Target, a DUF6894 domain-containing protein from Methylobacterium: MPRYFFDVHDGGPEFDDTGTELAGPDESYAKARSLLPDIAREEIPRNGDHRTFTVLVKDENGQPVYSATLTYAGIRLQR

Starting minibinder: GITFVATREDITAEEAARYDSGEVLALTLRLTADDDPDGAPVRIEVFLLSDDPVSDDVLDEFWDFVKEVAFNPDVTPVRVN

Predicted complex (target, then binder):
Amino acid sequence: MPRYFFDVHDGGPEFDDTGTELAGPDESYAKARSLLPDIAREEIPRNGDHRTFTVLVKDENGQPVYSATLTYAGIRLQR
Amino acid sequence: GITFVATREDITAEEAARYDSGEVLALTLRLTADDDPDGAPVRIEVFLLSDDPVSDDVLDEFWDFVKEVAFNPDVTPVRVN
């Protein structure tokens, strides 16, 4: 199965040294999209913040094939 | 009650103010699909609206909902009680 690498960018790159074997490109796109909420869940405090996370997907030749970006803006509305 | 809402359209500040709840988190997802030659980046706004303080369990459900939207960008609004 092809192997894809998922680099995370939040101020600077965190390179994926391991990679994940997936059936094809569509599965790599889906994994990139699912990683963003997982990252946000761990990195964003509840008290409002503005964060941008980007996942860059590369194939085993190091060629970029997809990118996905999540932008979080926390807004507290008064009770 | 607690409501999760996903929309593909921008919400104005006036529209956001209609969600008069105790805690609100607003999340904008921007998805770029390089394999779609006719596509523009998809923009989805996801909201957590609550009359009550949001527990950690509810917040976990919210992030699970966000993952569902990221997989299915045509998702209709979903309500969690």

The site combines a strand edge with a neighboring helix. The binder's second strand pairs with the backbone of target T69, T71 and A73, while its second helix lies against the target helix bearing R33, P37 and R41. All structures and outcomes here come from computation, with nothing measured experimentally. Each candidate mutates the best binder so far, called the reference, and is compared with it.

Candidate 1 changes A to I at position 13, in the first helix, and D to F at position 34, in a loop. A13 has no steady target contact, and D34 grazes target V65, Y66 and S67. Does the pair strengthen or weaken the complex?

Result: It is predicted to strengthen it, and becomes the reference. I13 rests on target I75, while F34 meets target L56, P64, V65 and S67 and forms a backbone hydrogen bond with V65. Both plausibly bury nonpolar surface, though their contributions cannot be separated.

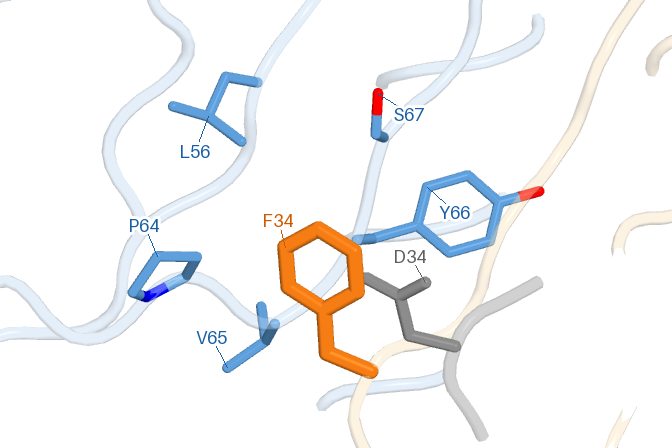
D to F at position 34, with the old side chain gray, the new one orange, and target L56, P64, V65, Y66 and S67 blue. Dashes in these pictures mark polar contacts in a single prediction; the text counts only contacts that most of the models share.

Candidate 2 changes R to D at position 30, whose backbone pairs with target T69. Is binding predicted to drop?

Result: No, it is predicted to rise, and D30 is carried forward. The backbone pairing persists, and elsewhere binder D60 gains a salt bridge to target R41. Removing a positive charge may help at this arginine-rich site, though the local contacts offer no explanation.

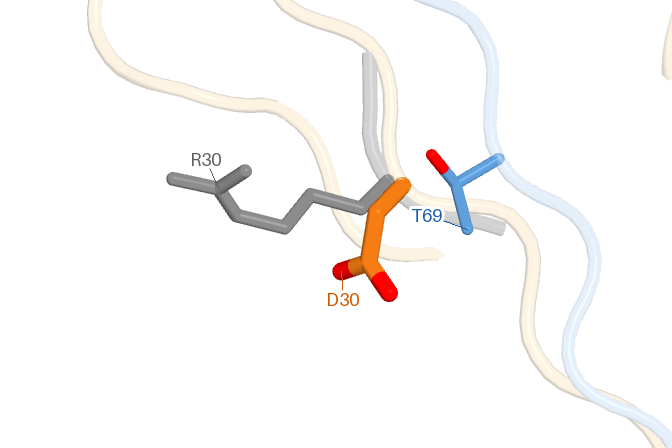
R to D at position 30, beside target T69.

Candidate 3 changes D to G at position 35, a loop residue hydrogen-bonded to target Y29. Is there any binding benefit?

Result: No predicted benefit, and no harm, so the reference stays. Glycine loses the hydrogen bond, which suggests that it contributes little.

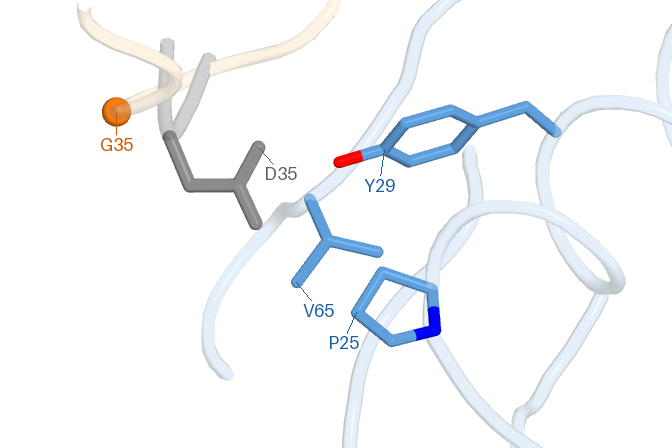
D to G at position 35, near target P25, Y29 and V65.

Candidate 4 changes D to R at position 35 and W to M at position 63. D35 bonds to target Y29, and W63, in the second helix, lies against target A40, R41 and I44. Could these mutations boost binding?

Result: No, they are predicted to reduce it. R35 has no steady partner, M63 touches target P37 and R41, and binder D64 loses its salt bridge to R41. Since giving up the Y29 bond appears harmless, losing the large ring is the likelier cause.

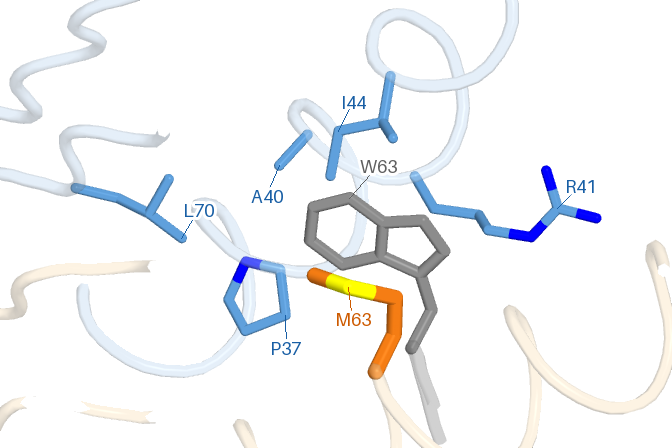
W to M at position 63, among target P37, A40, R41 and I44.

Candidate 5 changes L to F at position 27 and L to Y at position 31, both on the pairing strand. L27 touches target L70, and L31 touches target R33 and A68. Is the complex stronger or weaker?

Result: Weaker, by prediction. The rings keep those partners, with F27 adding target Y72 and Y31 adding target Y66. Either may be too bulky to sit comfortably, despite the extra contact.

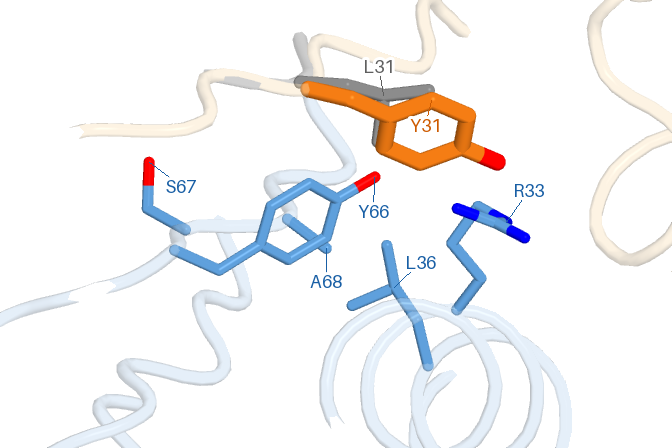
L to Y at position 31, near target R33, Y66 and A68.

Candidate 6 changes A to S at position 16 and L to F at position 59. These helix residues only brush target L77 and R46, respectively. With both mutations in place, is binding expected to fall?

Result: No, it is expected to stay level, and neither is kept. S16 remains marginal. F59 settles against target R46, but contacts lost further along the second helix may offset that.

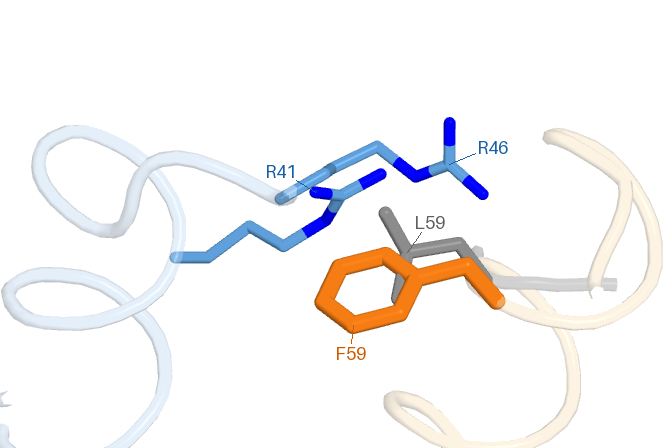
L to F at position 59, beside target R41 and R46.

Candidate 7 changes L to V at position 29, a strand residue resting on target L70. Does binding benefit?

Result: No, the mutation is a predicted liability. V29 still reaches L70, but binder A70 and P73 lose their packing against target R33. The shorter side chain probably fills this space less well.

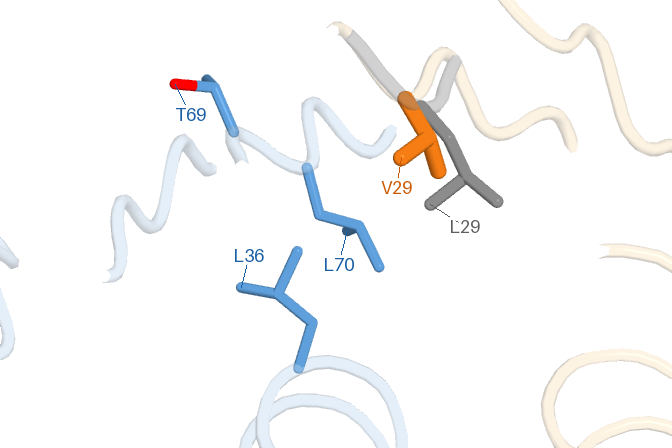
L to V at position 29, near target L36, T69 and L70.

Candidate 8 changes D to A at position 20 and L to A at position 27. D20, in a loop, has a backbone hydrogen bond to target R79, and L27 touches target L70. Could this pair improve binding?

Result: Yes, a large improvement is predicted, and both mutations join the reference. A20 only skims target L77, while A27 still meets L70. Binder I13 gains target A73 and G74, and binder A17 gains L77. Smaller side chains may let the first helix settle closer, but neither mutation is tested alone.

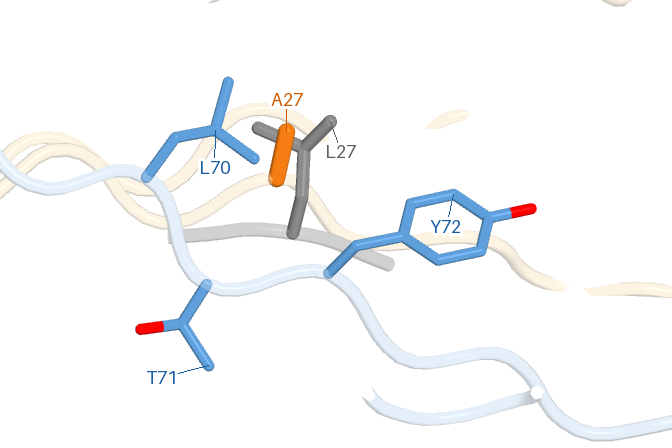
L to A at position 27, beside target L70, T71 and Y72.

Candidate 9 changes L to V at position 25 and L to W at position 59. The leucines contact target Y72 and R46, respectively. Does this tighten or loosen the complex?

Result: Neither, in the prediction, so the reference stands. V25 keeps Y72, and W59 spreads across target I44, R46 and Y72. Extra bulk at position 59 again seems to bring little.

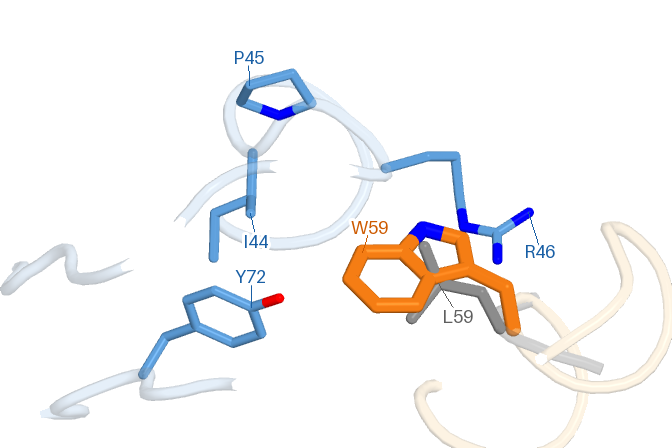
L to W at position 59, among target I44, P45, R46 and Y72.

Candidate 10 changes L to W at position 29 and A to Y at position 70. L29 touches target L70, while binder A70 lies against target R33 and bonds to it through the backbone. Is binding predicted to drop?

Result: Yes, it is predicted to drop. W29 reaches target R33, L36 and P37 as well as L70, and Y70 touches R33 without the hydrogen bond. Crowding or that lost bond could be responsible.

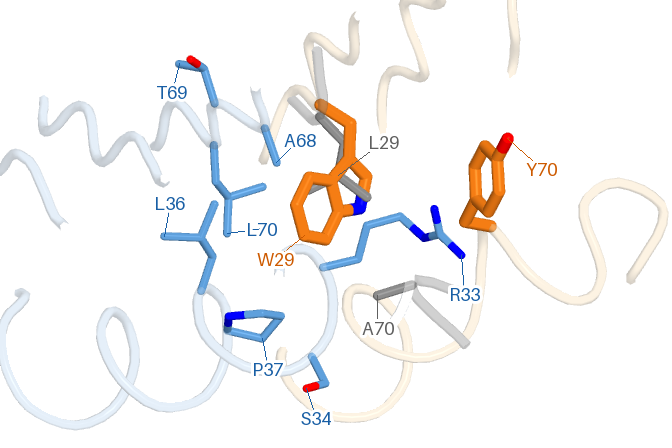
L to W at position 29 and A to Y at position 70, near target R33, L36, P37 and L70.

Candidate 11 changes T to W at position 32 and W to Y at position 63. T32 pairs with the backbone of target S67, and W63 now nestles among target P37, A40, R41, I44, L70 and Y72. Is anything gained in binding?

Result: No, the pair carries a predicted cost. W32 preserves the pairing. Y63 hydrogen-bonds to the backbone of target E42 but loses P37, A40 and L70, suggesting that a polar bond does not replace tryptophan's broad packing.

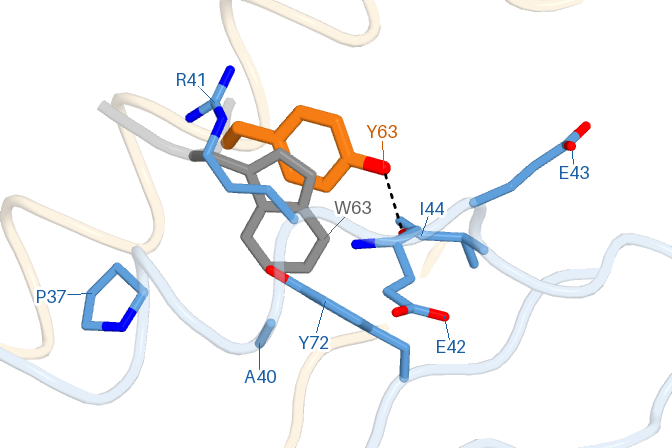
W to Y at position 63, near target R41, E42, I44 and Y72.

Candidate 12 changes I to Q at position 13 and A to M at position 27. I13 covers target A73, G74 and I75, and A27 touches target L70. Could affinity increase?

Result: No, predicted affinity falls. Q13 only grazes A73, and although M27 adds target Y72, binder W63 loses both that residue and target P37. A lost nonpolar patch and crowding near W63 are both plausible causes.

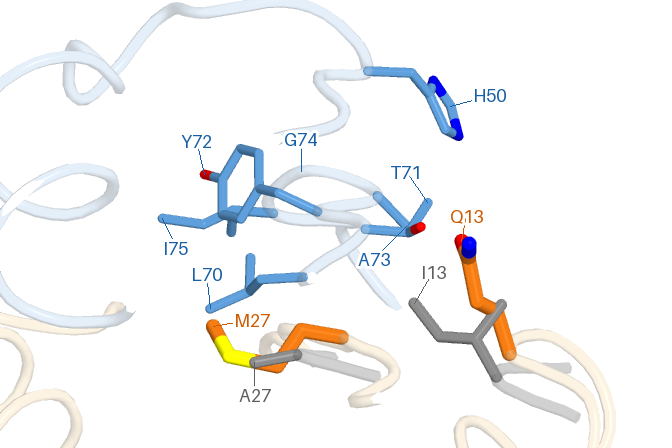
I to Q at position 13 and A to M at position 27, along target L70 through I75.

Candidate 13 changes D to L at position 30, opposite its backbone partner, target T69. Does this strengthen or weaken the complex?

Result: It is predicted to do neither, and D30 stays. The pairing is unchanged. Because leucine serves as well as aspartate, the earlier gain here probably comes from removing arginine.

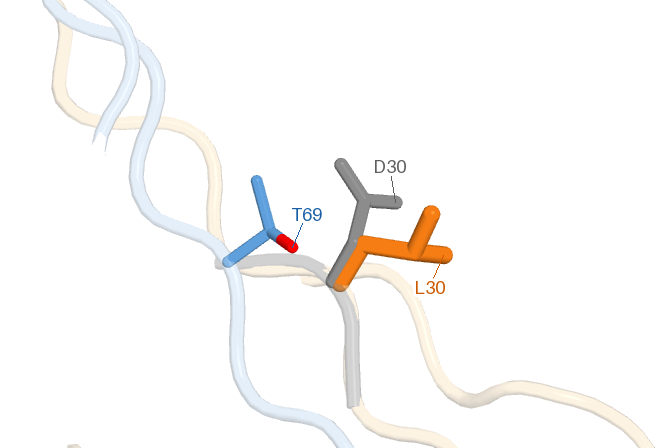
D to L at position 30, beside target T69.

Candidate 14 changes E to N at position 45 and W to M at position 63. E45, on the third strand, has no lasting target contact, whereas W63 spans the target's helix and strand. Should we expect binding to drop?

Result: Yes, a drop is predicted. N45 also lacks a partner, and M63 retains only target R41 and I44, which points to position 63 as the likely cause.

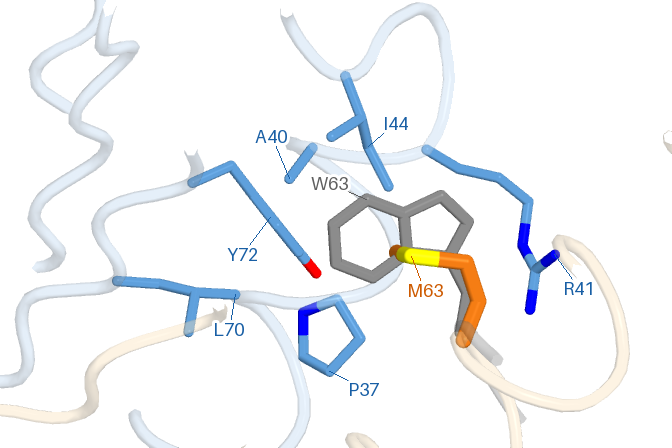
W to M at position 63, near target R41, I44, L70 and Y72.

Candidate 15 changes L to V at position 29, this time with binder A27 in place. L29 still rests on target L70. Is there any binding benefit in this setting?

Result: None, as predicted binding worsens. V29 loses L70 and merely brushes target L36 and T69. Valine appears too short in both settings.

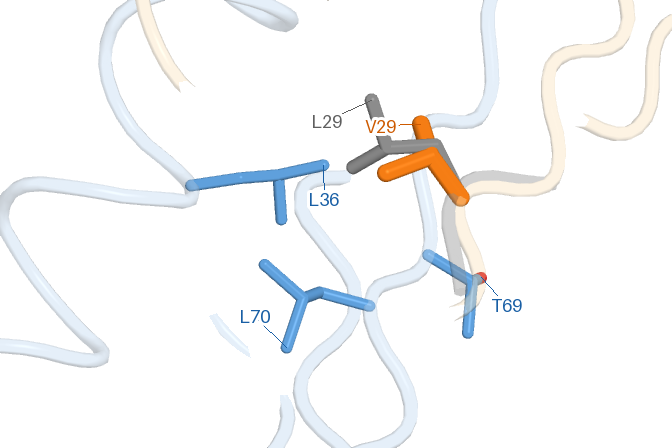
L to V at position 29, with target L36, T69 and L70.

Candidate 16 changes only W to M at position 63, where the ring touches target P37, A40, R41, I44, L70 and Y72. Could this alone boost binding?

Result: No, it is expected to reduce binding. M63 holds just A40 and Y72. With the mutation isolated, the loss belongs to this position, probably because a slim, flexible chain cannot cover the surface that tryptophan does.

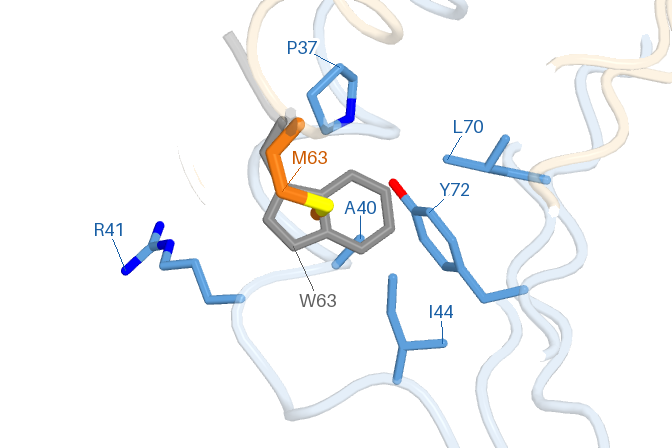
W to M at position 63, among target P37, A40, R41, I44, L70 and Y72.

Candidate 17 changes L to F at position 31 and F to L at position 34. L31 contacts target R33 and A68, while F34 lies along target P64 through S67 and pairs with the V65 backbone. Is the complex strengthened or weakened?

Result: Neither is predicted, and the reference holds. F31 adds target Y66, and L34 gives up S67 but keeps the backbone bond. Both positions seem to allow some variety in nonpolar shape, at least when changed together.

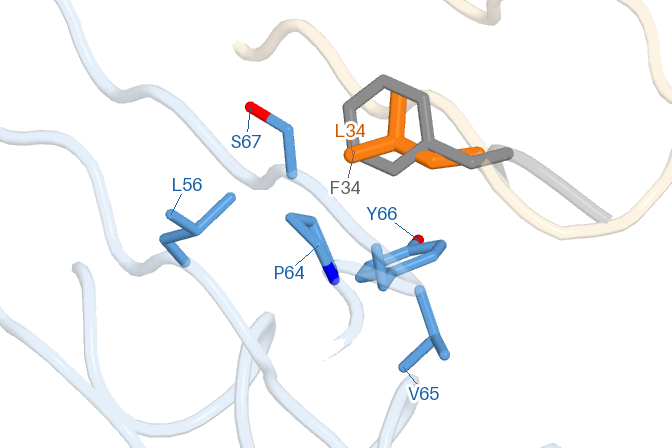
F to L at position 34, near target L56 and P64 through S67.

Candidate 18 changes L to Q at position 29 and D to P at position 30. L29 sits against target L70, and D30 pairs with target T69. Assuming both are introduced, is binding predicted to drop?

Result: Yes, it is predicted to drop steeply. Neither new residue keeps a steady contact, and the binder shifts so that its V42 and I44 pair with the target strand instead. Proline lacks a backbone amide hydrogen and likely disrupts the original pairing, while glutamine puts a polar group in a nonpolar spot.

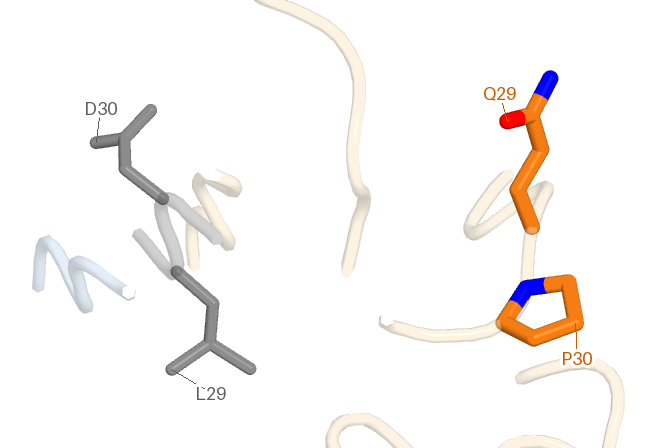
L to Q at position 29 and D to P at position 30, with the old binder overlaid on the new pose.

Candidate 19 changes P to E at position 53, a loop residue touching target R76. Does it bring any binding benefit?

Result: No benefit and no harm are predicted, so P53 stays. E53 keeps the contact and adds a salt bridge to R76, whose value may be offset by the cost of drawing charges away from water.

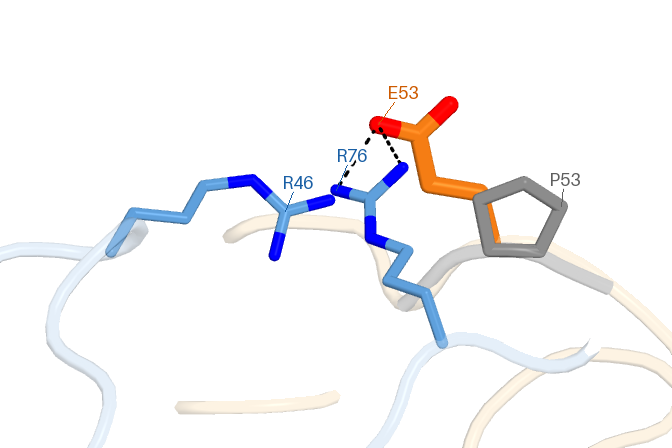
P to E at position 53, near target R46 and R76.

The best design overall is candidate 8, which ranks far above the start and has a confidently predicted interface. It carries A to I at position 13, D to A at position 20, L to A at position 27, R to D at position 30 and D to F at position 34.

Its sequence: GITFVATREDITIEEAARYASGEVLAATLDLTAFDDPDGAPVRIEVFLLSDDPVSDDVLDEFWDFVKEVAFNPDVTPVRVN

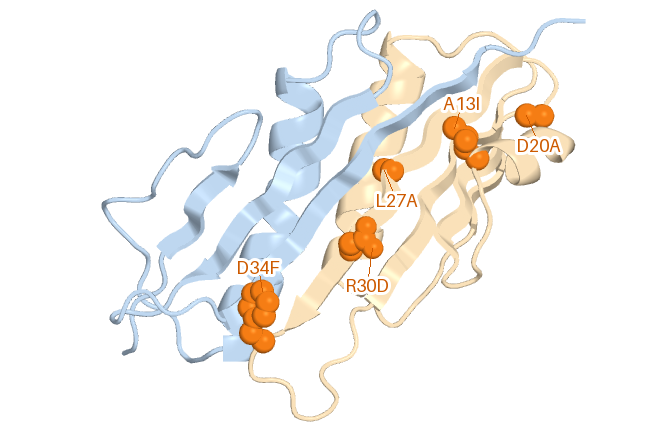
The final complex, with the target pale blue, the binder pale orange and side chains that differ from the start as orange spheres.

The predictions favor a binder whose strand, from position 22 into the loop at 34, pairs continuously with the target's strand edge. Along it they favor leucine at 29, against target L70, and aspartate or leucine over arginine at 30. They also lean toward a small residue at 27, alanine at 20, and nonpolar side chains at 13 and 34, although that evidence comes from paired mutations.

On the second helix, the clearest preference is tryptophan at 63, bridging the target's helix and strand. Around it, binder D60 and D64 form modelled salt bridges with target R41, and binder K67 with target D38, though these positions are never varied.

The predictions argue against a smaller side chain at 63 or valine at 29 and, less directly, against proline in the pairing strand, a polar residue at 29, or added bulk at 27, 29 and 70. A larger ring at 59 or a salt bridge from 53 brings no evident gain, so a close fit at the center appears to matter more than extra contacts at the rim.